Q: The target is an LprI-like N-terminal domain-containing lysozyme inhibitor protein from Pseudomonadota, and the binder is a nanobody.

Target sequence: MKFRHLLAVLLIVPPLAHATSFDCKKASTFVEKAICANPLLGKLDDALTDNYKGMLATDLGDGGTSLKKEQRAWLAQRNKCTTEKCLIDLYRKRVDDVCDAPVVTGIHAACVQSSDIN

Starting nanobody: EVQLVESGGGLVQAGGSLRLSCAASGSISSIYASRWYRQAPGKQRELVASITSSGSINYVDSVKGRFTISRDNAENTLYLQMNSLKPEDTAVYYCWDYMLGEGRGFYWGQGTQVTVSS

Structure prediction before any mutation:
């Protein structure tokens, strides 16, 4: 009996891999792959990016030089993580800390808090 | 483009009540966190209440027990029920949304005046 079974392939669309700070299609390290694979880390990366950009748009008194330097140092620290717990803890702390940068006029960007994220 | 529009402000006697609404319109993505802020004359804008998509709620101490934040996700509308109003609640009230997804970012309303007479 020769008949072709039409396999109805149910396309299970995986959750969209997402990170705002880099292209998940080019993720190669443990850190990058973990951020792309873990929805909480993706949301924390989005929140950090949004808080960071919001603060850079305020009057920081030094044009954002200190904040940019802190962010580069934090990224170097993040890239040393070898576990998802390390990443979650670092991201939650940085999401909140980035909004502590001093501002000239006392007008802060409204930042999302890490406790707001899942 | 997303727009937030507050309504429900006005003049009310001390001890009275008002219900503020904040309607979101446009290309609405997932609203992740929502807040009410207020700014009294000569003062900095301060947080009043917050609600997250998971239902986590926080209030500033001065309004606890008097104000209730809520959200209608089907209508993309944020509410602030204000009871037992005091003259010190007099301010411009602003809504704030943080959105994830395609329309990701921070959004502010234009503000609605609340005046509480003694």
């Amino acid at each position: 009996m020769k008949f072709r079974h039409l396999l109805a392939v149910l396309l299970i669309v995986p959750p969209l891999a997402h990170a705002t700070s880099f292209d998940c299609k080019k993720a190669s390290t443990f850190v990058e792959k973990a951020i792309c694979a873990n929805p909480l880390l993706g949301k924390l990366d989005d929140a950090l990016t949004d808080n960071y950009k919001g603060m850079l748009a305020t009057d920081l008194g030094d044009g954002g030089t200190s904040l940019k330097k802190e962010q580069r140092a934090w990224l170097a620290q993040r890239n040393k993580c070898t576990t998802e717990k390390c990443l979650i803890d670092l991201y939650r702390k940085r999401v909140d800390d980035v909004c502590d940068a001093p501002v000239v006029t006392g007008i802060h960007a409204a930042c999302v808090q890490s406790s707001d994220i899942n | 483009e997303v727009q937030l529009v507050e309504s429900g402000g006005g003049l009310v006697q001390a001890g009275g009540s008002l219900r503020l609404s904040c309607a979101a319109s446009g290309s609405i993505s997932s609203i992740y966190a929502s807040r009410w802020y207020r700014q009294a004359p000569g003062k900095q804008r301060e947080l009043v209440a917050s609600i997250t998509s998971s239902g986590s709620i926080n209030y500033v101490d001065s309004v606890k027990g008097r104000f209730t934040i809520s959200r209608d996700n089907a209508e993309n509308t944020l509410y602030l029920q204000m009871n037992s109003l005091k003259p010190e609640d007099t301010a411009v009230y602003y809504c704030w949304d943080y959105m994830l997804g395609e329309g990701r970012g921070f959004y502010w309303g234009q503000g609605t005046q609340v005046t509480v007479s003694s």

How does this design sit?

A: Every structure and outcome here is a model's plausible estimate, not a measurement. Numbering runs sequentially along each chain.

The nanobody's CDR3 meets an acidic helix: Y98 hydrogen-bonds to the target's D50, R104 forms a salt bridge with it, and F106 lies across the target's D50, N51, C111 and V112. The binder's Y37, W96 and W108 gather around target A110. In CDR1, R35 hydrogen-bonds to the backbone of target C111 and pairs with target D116.

Q: What does F106->T do?

A: It is predicted to weaken binding greatly. The binder's CDR3 phenylalanine spans the target's helix and its C111 and V112 loop, and with threonine the model cannot place the nanobody reliably. A short, polar side chain probably covers too little of that surface.

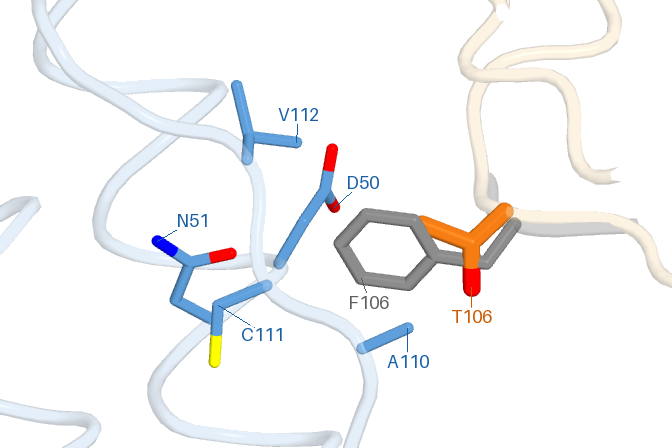
F106->T beside target D50, N51, C111 and V112, with the old side chain gray, the new one orange and target residues blue. Only one of the repeated predictions is pictured each time, with dashes for its possible hydrogen bonds; the description keeps to bonds found in a majority of the models.

Q: What about Y32->W + T52->R?

A: The pair is far inferior by the score. In CDR1, Y32 hydrogen-bonds to the backbone of target D116 and N118, while CDR2's T52 rests against D116. The variant has no dependable placement. Two larger side chains may crowd the target's tail, though neither is tested alone.

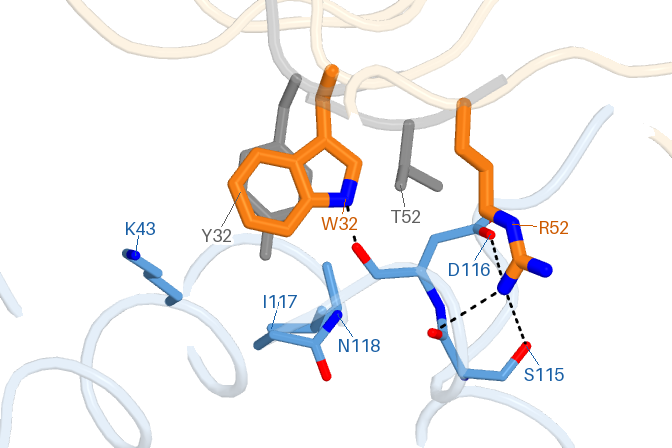
Y32->W + T52->R near target D116, I117 and N118.

Q: And Y32->H + S54->N + L100->F?

A: This design is more likely to bind, by the model, and replaces the start as the incumbent. The binder's H32 loses the tyrosine's hydrogen bonds but still touches target I117. In CDR2, N54 now grazes target N118; in CDR3, F100 lacks the leucine's contact with target K43. The binder's R104 gains a salt bridge to target D46, which may help, but no single swap can take the credit.

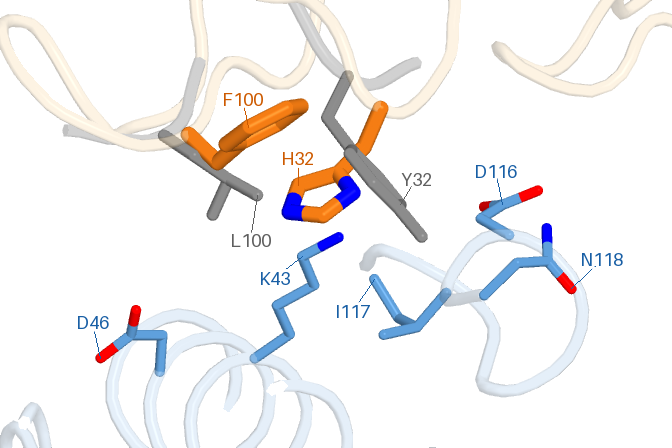
Y32->H + L100->F with target K43, D46, I117 and N118.

Q: What comes of S53->P + E102->P?

A: It is predicted to bind better, so both prolines join the incumbent. CDR2's P53 meets target D116, which the serine did not, while binder T52 loosens its contact there. Framework Q44 reaches target I107. CDR3 position 102 makes no lasting contact either way. Stiffer loops, or one less negative charge near an acidic target, might contribute.

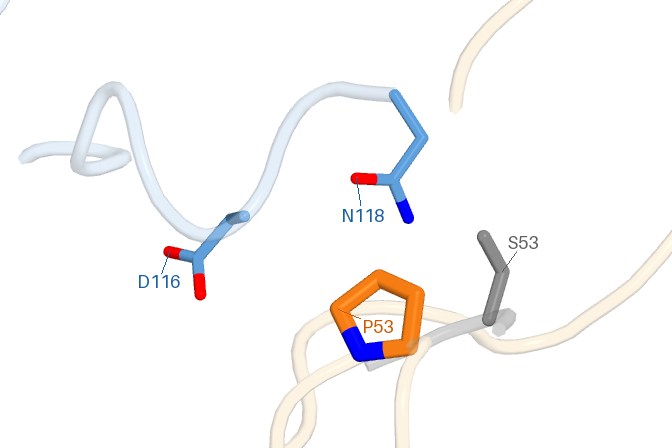
S53->P beside target D116 and N118.

Q: How does Y98->W fare?

A: By the model, it is much less likely to bind. The binder's tyrosine hydrogen-bonds to target D50 and leans on target V112; with tryptophan, the arrangement becomes uncertain. The larger ring has no hydroxyl and probably cannot reproduce that fit.

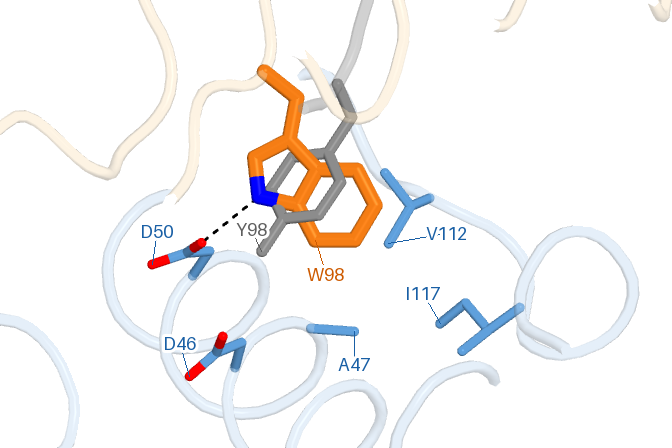
Y98->W among target D46, A47, D50 and V112.

Q: What happens with F106->E?

A: The swap is predicted to weaken binding sharply, leaving no trustworthy complex. It removes the binder's ring from target C111 and V112 and would put a negative charge beside target D50. Lost nonpolar cover fits the threonine result too, and repulsion may add to it.

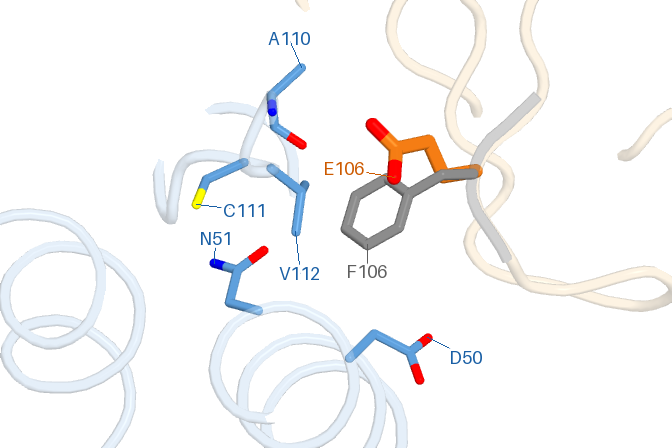
F106->E overlaid on the incumbent's pose, near target D50, C111 and V112.

Q: And F100->I + R104->L?

A: This step is predicted to bind far worse. In the incumbent, F100 now touches target K43 and I117, and R104 forms salt bridges with target D46 and D50. The variant does not dock convincingly. Leucine cannot pair with those acids, a likely cost, although isoleucine may share the blame.

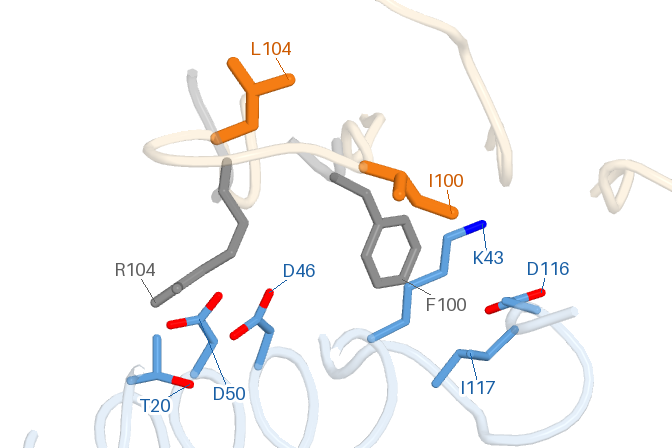
F100->I + R104->L overlaid on the incumbent's pose, with target K43, D46, D50 and I117.

Q: What about T52->E + P53->E + G105->S?

A: It is greatly inferior by the score, and its position on the target is unresolved. The binder's T52 and P53 sit by target D116, where two glutamates would plausibly be repelled. CDR3's G105 skims target D50, so serine may also be short of room.

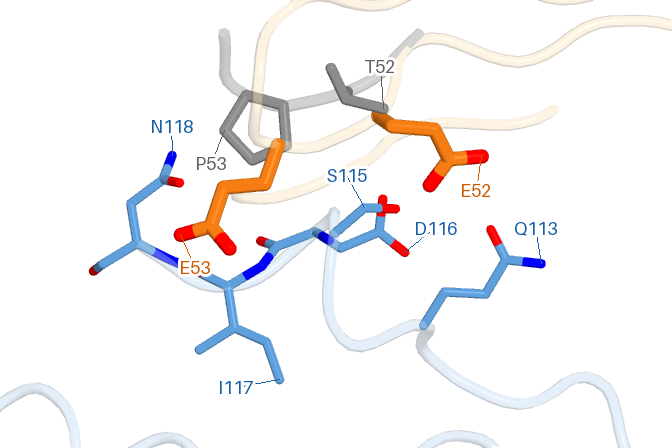
T52->E + P53->E overlaid on the incumbent's pose, around target S115 and D116.

Q: What does P53->K + F100->Q + R104->N do?

A: The model makes it far less likely to bind and finds no settled pose. The binder gives up proline against target D116, a ring against target K43 and I117, and its charge against target D46 and D50. Lysine could in principle pair with D116, but any benefit fails to offset the rest.

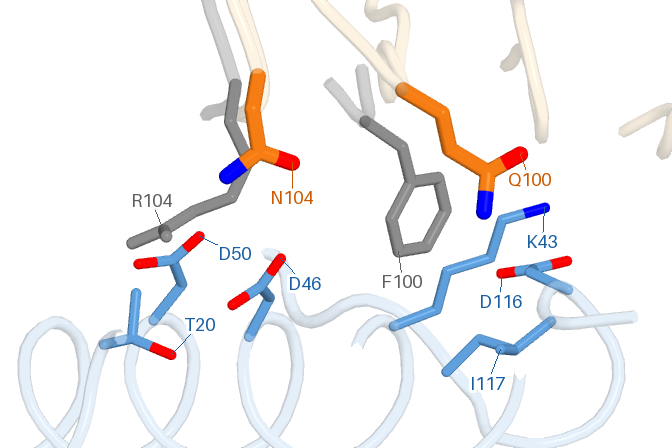
F100->Q + R104->N overlaid on the incumbent's pose, with target K43, D46, D50 and I117.

Q: How does Y98->W + F106->A fare?

A: Together they are predicted to weaken binding severely. Both original binder rings touch target D50 and V112, and without them no reliable interface emerges. Tryptophan already does badly alone, so this step says little about alanine, beyond showing that a smaller neighbor does not rescue the bigger ring.

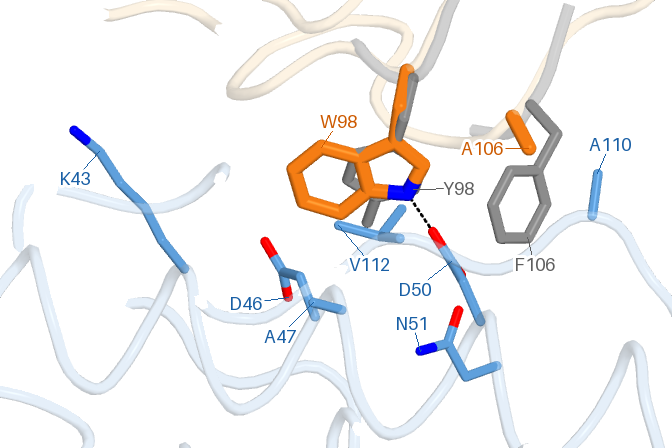
Y98->W + F106->A near target D50, N51 and V112.

Q: And R35->K + Y98->L?

A: The variant is predicted to bind much worse, with its placement in doubt. The binder's R35 links the backbone of target C111 with target D116; lysine keeps the charge but lacks arginine's forked set of hydrogen-bond donors. Leucine cannot make the binder tyrosine's bond to target D50. Either loss could be responsible.

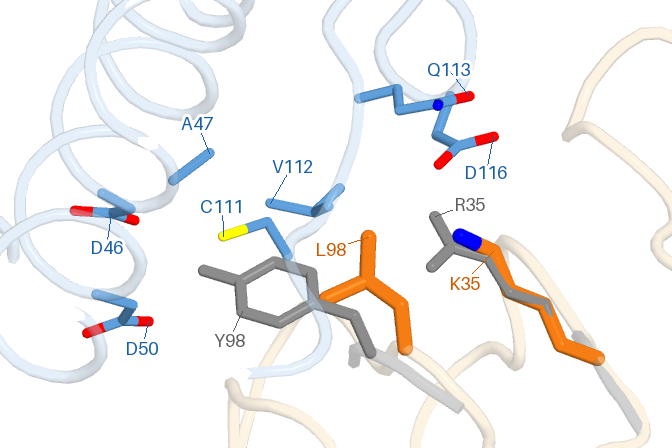
R35->K + Y98->L overlaid on the incumbent's pose, with target D50, C111, V112 and D116.

Q: What comes of N54->K + R104->P + F106->L?

A: By the score it is far inferior, and the model cannot settle on a complex. The binder's N54 only brushes target N118, so the CDR3 swaps look more consequential. Proline removes the salt bridges to target D46 and D50 and may distort the loop, while leucine offers less surface to target C111 and V112.

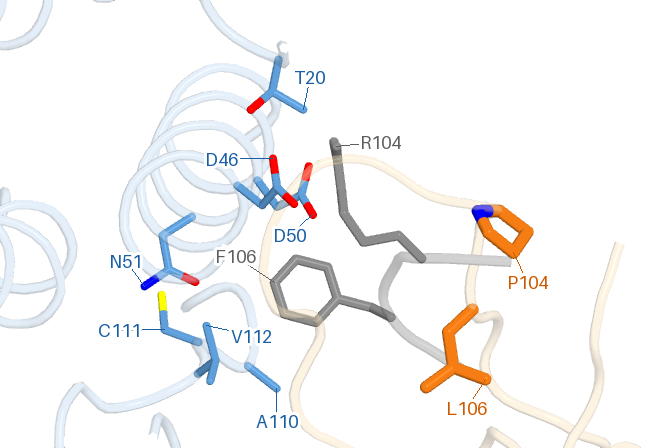
R104->P + F106->L overlaid on the incumbent's pose, by target D46, D50, C111 and V112.

Q: What about R35->L + R104->M?

A: This pair is much less likely to bind, by the model, and yields no credible docking. Both binder arginines become nonpolar, leaving target D116, D46 and D50 without those partners. Methionine has length but no charge, which suggests that reach alone is insufficient, though the two effects cannot be separated.

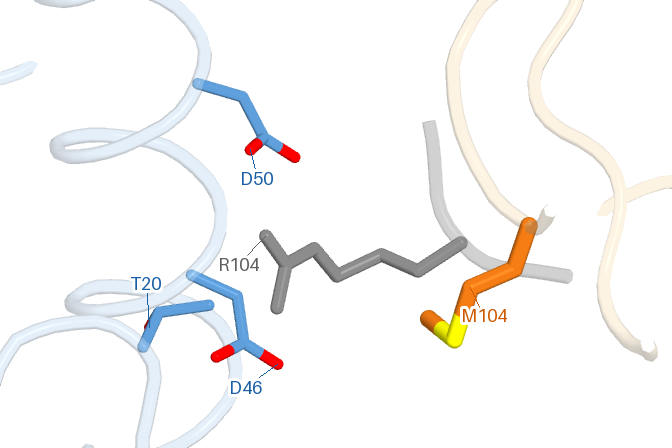
R104->M overlaid on the incumbent's pose, beside target T20, D46 and D50.

Q: What happens with R35->M + T52->E + G105->K?

A: The step is predicted to weaken binding heavily, and no clear pose results. Target D116 loses its partner, binder R35, and would gain an acidic neighbor at binder position 52. The lysine replacing glycine might complement target D50 or crowd it; either way, it does not compensate.

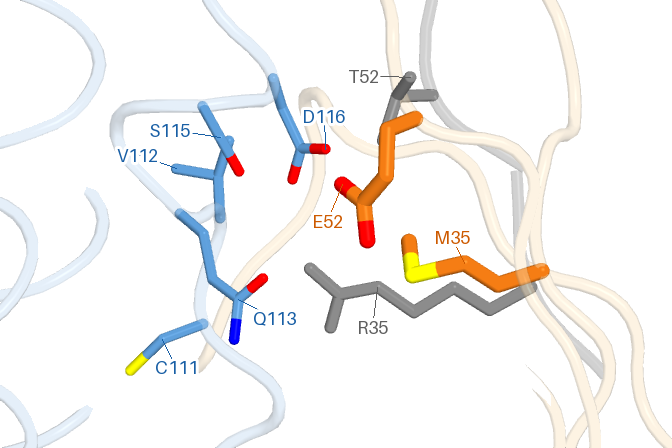
R35->M + T52->E overlaid on the incumbent's pose, near target C111, S115 and D116.

Q: And R35->Y + R104->W?

A: It is predicted to bind far worse, again without a dependable placement. Both rings can donate hydrogen bonds, but neither can replace the binder arginines' salt bridges to target D116, D46 and D50. Their bulk may also be awkward here.

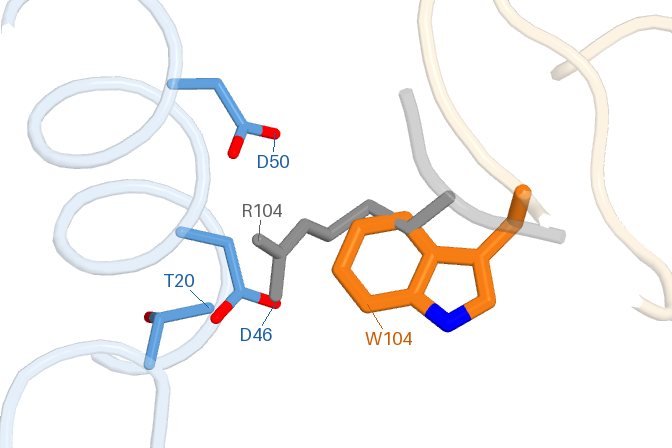
R104->W overlaid on the incumbent's pose, beside target T20, D46 and D50.

Q: What does T52->S do?

A: It is superior by the score and becomes the incumbent. The binder's threonine lightly touches target S115 and D116; serine brushes only D116. The binder's W96 gains a hydrogen bond to the backbone of target A110 but leaves target C111, and binder A33 leaves D116. Removing a methyl group may let the nanobody settle differently, though the contacts do not clearly explain the gain.

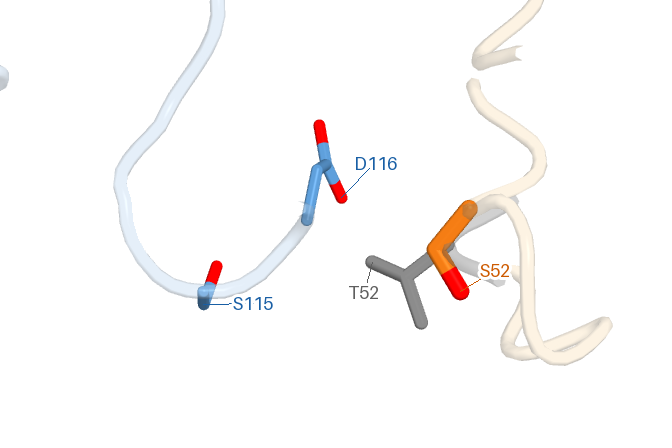
T52->S next to target S115 and D116.

Q: How does F106->L fare?

A: It is predicted to bind worse, so phenylalanine stays. The binder's leucine keeps contact with target D50 but loses C111 and V112. Binder W96 picks up those two, and binder R104 adds a hydrogen bond to the backbone of target D46, without making up the difference. The penalty is milder than with threonine or glutamate on earlier designs, suggesting that nonpolar bulk helps and a full ring helps more.

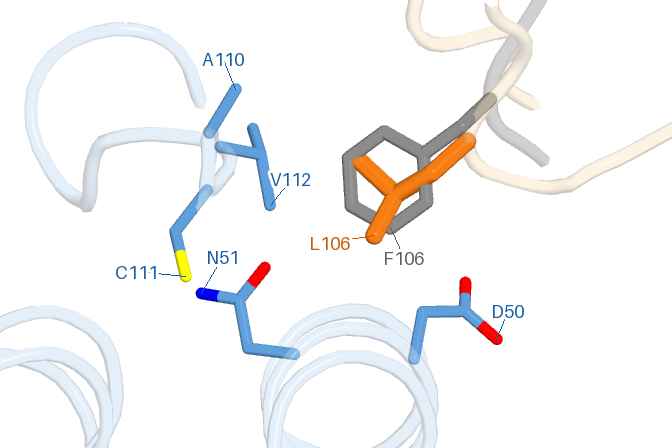
F106->L beside target D50, C111 and V112.

Q: Which design comes out best?

A: The one carrying Y32->H + T52->S + S53->P + S54->N + L100->F + E102->P. It is predicted to bind far better than the start, with a confidently modelled interface.

Final nanobody: EVQLVESGGGLVQAGGSLRLSCAASGSISSIHASRWYRQAPGKQRELVASISPNGSINYVDSVKGRFTISRDNAENTLYLQMNSLKPEDTAVYYCWDYMFGPGRGFYWGQGTQVTVSS

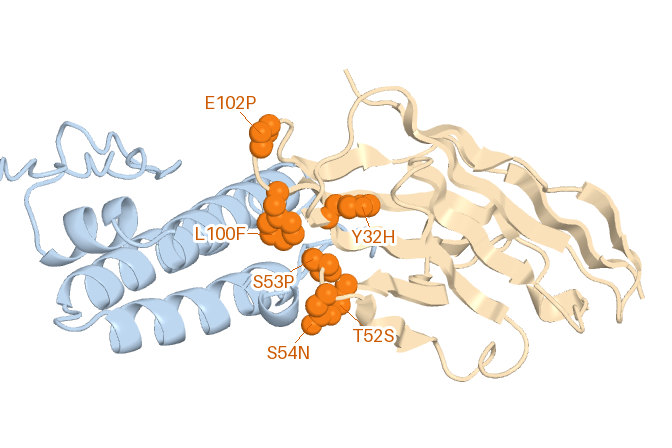
The final complex, with the target pale blue, the binder pale orange and side chains that differ from the start as orange spheres.

Q: What does this target want from a binder?

A: The predictions favor positive charge against its acids: binder R104 facing target D46 and D50, and binder R35 facing target D116 and the C111 backbone. Every variant lacking either arginine does far worse, although each also carries other swaps.

Single swaps give firmer support to two binder rings: Y98, which hydrogen-bonds to target D50, and F106, which covers target C111 and V112. The binder's Y37, W96 and W108 surround target A110, and framework R45 bonds to the backbone of target H108, but these positions go untested.

Near the target's tail, the predictions favor a small serine at binder position 52, with P53 against target D116 and F100 against target D116 and I117; those last two arrive only in combinations. They disfavor neutralizing the arginines, enlarging Y98, shrinking F106, and placing binder acids beside target D50 or D116.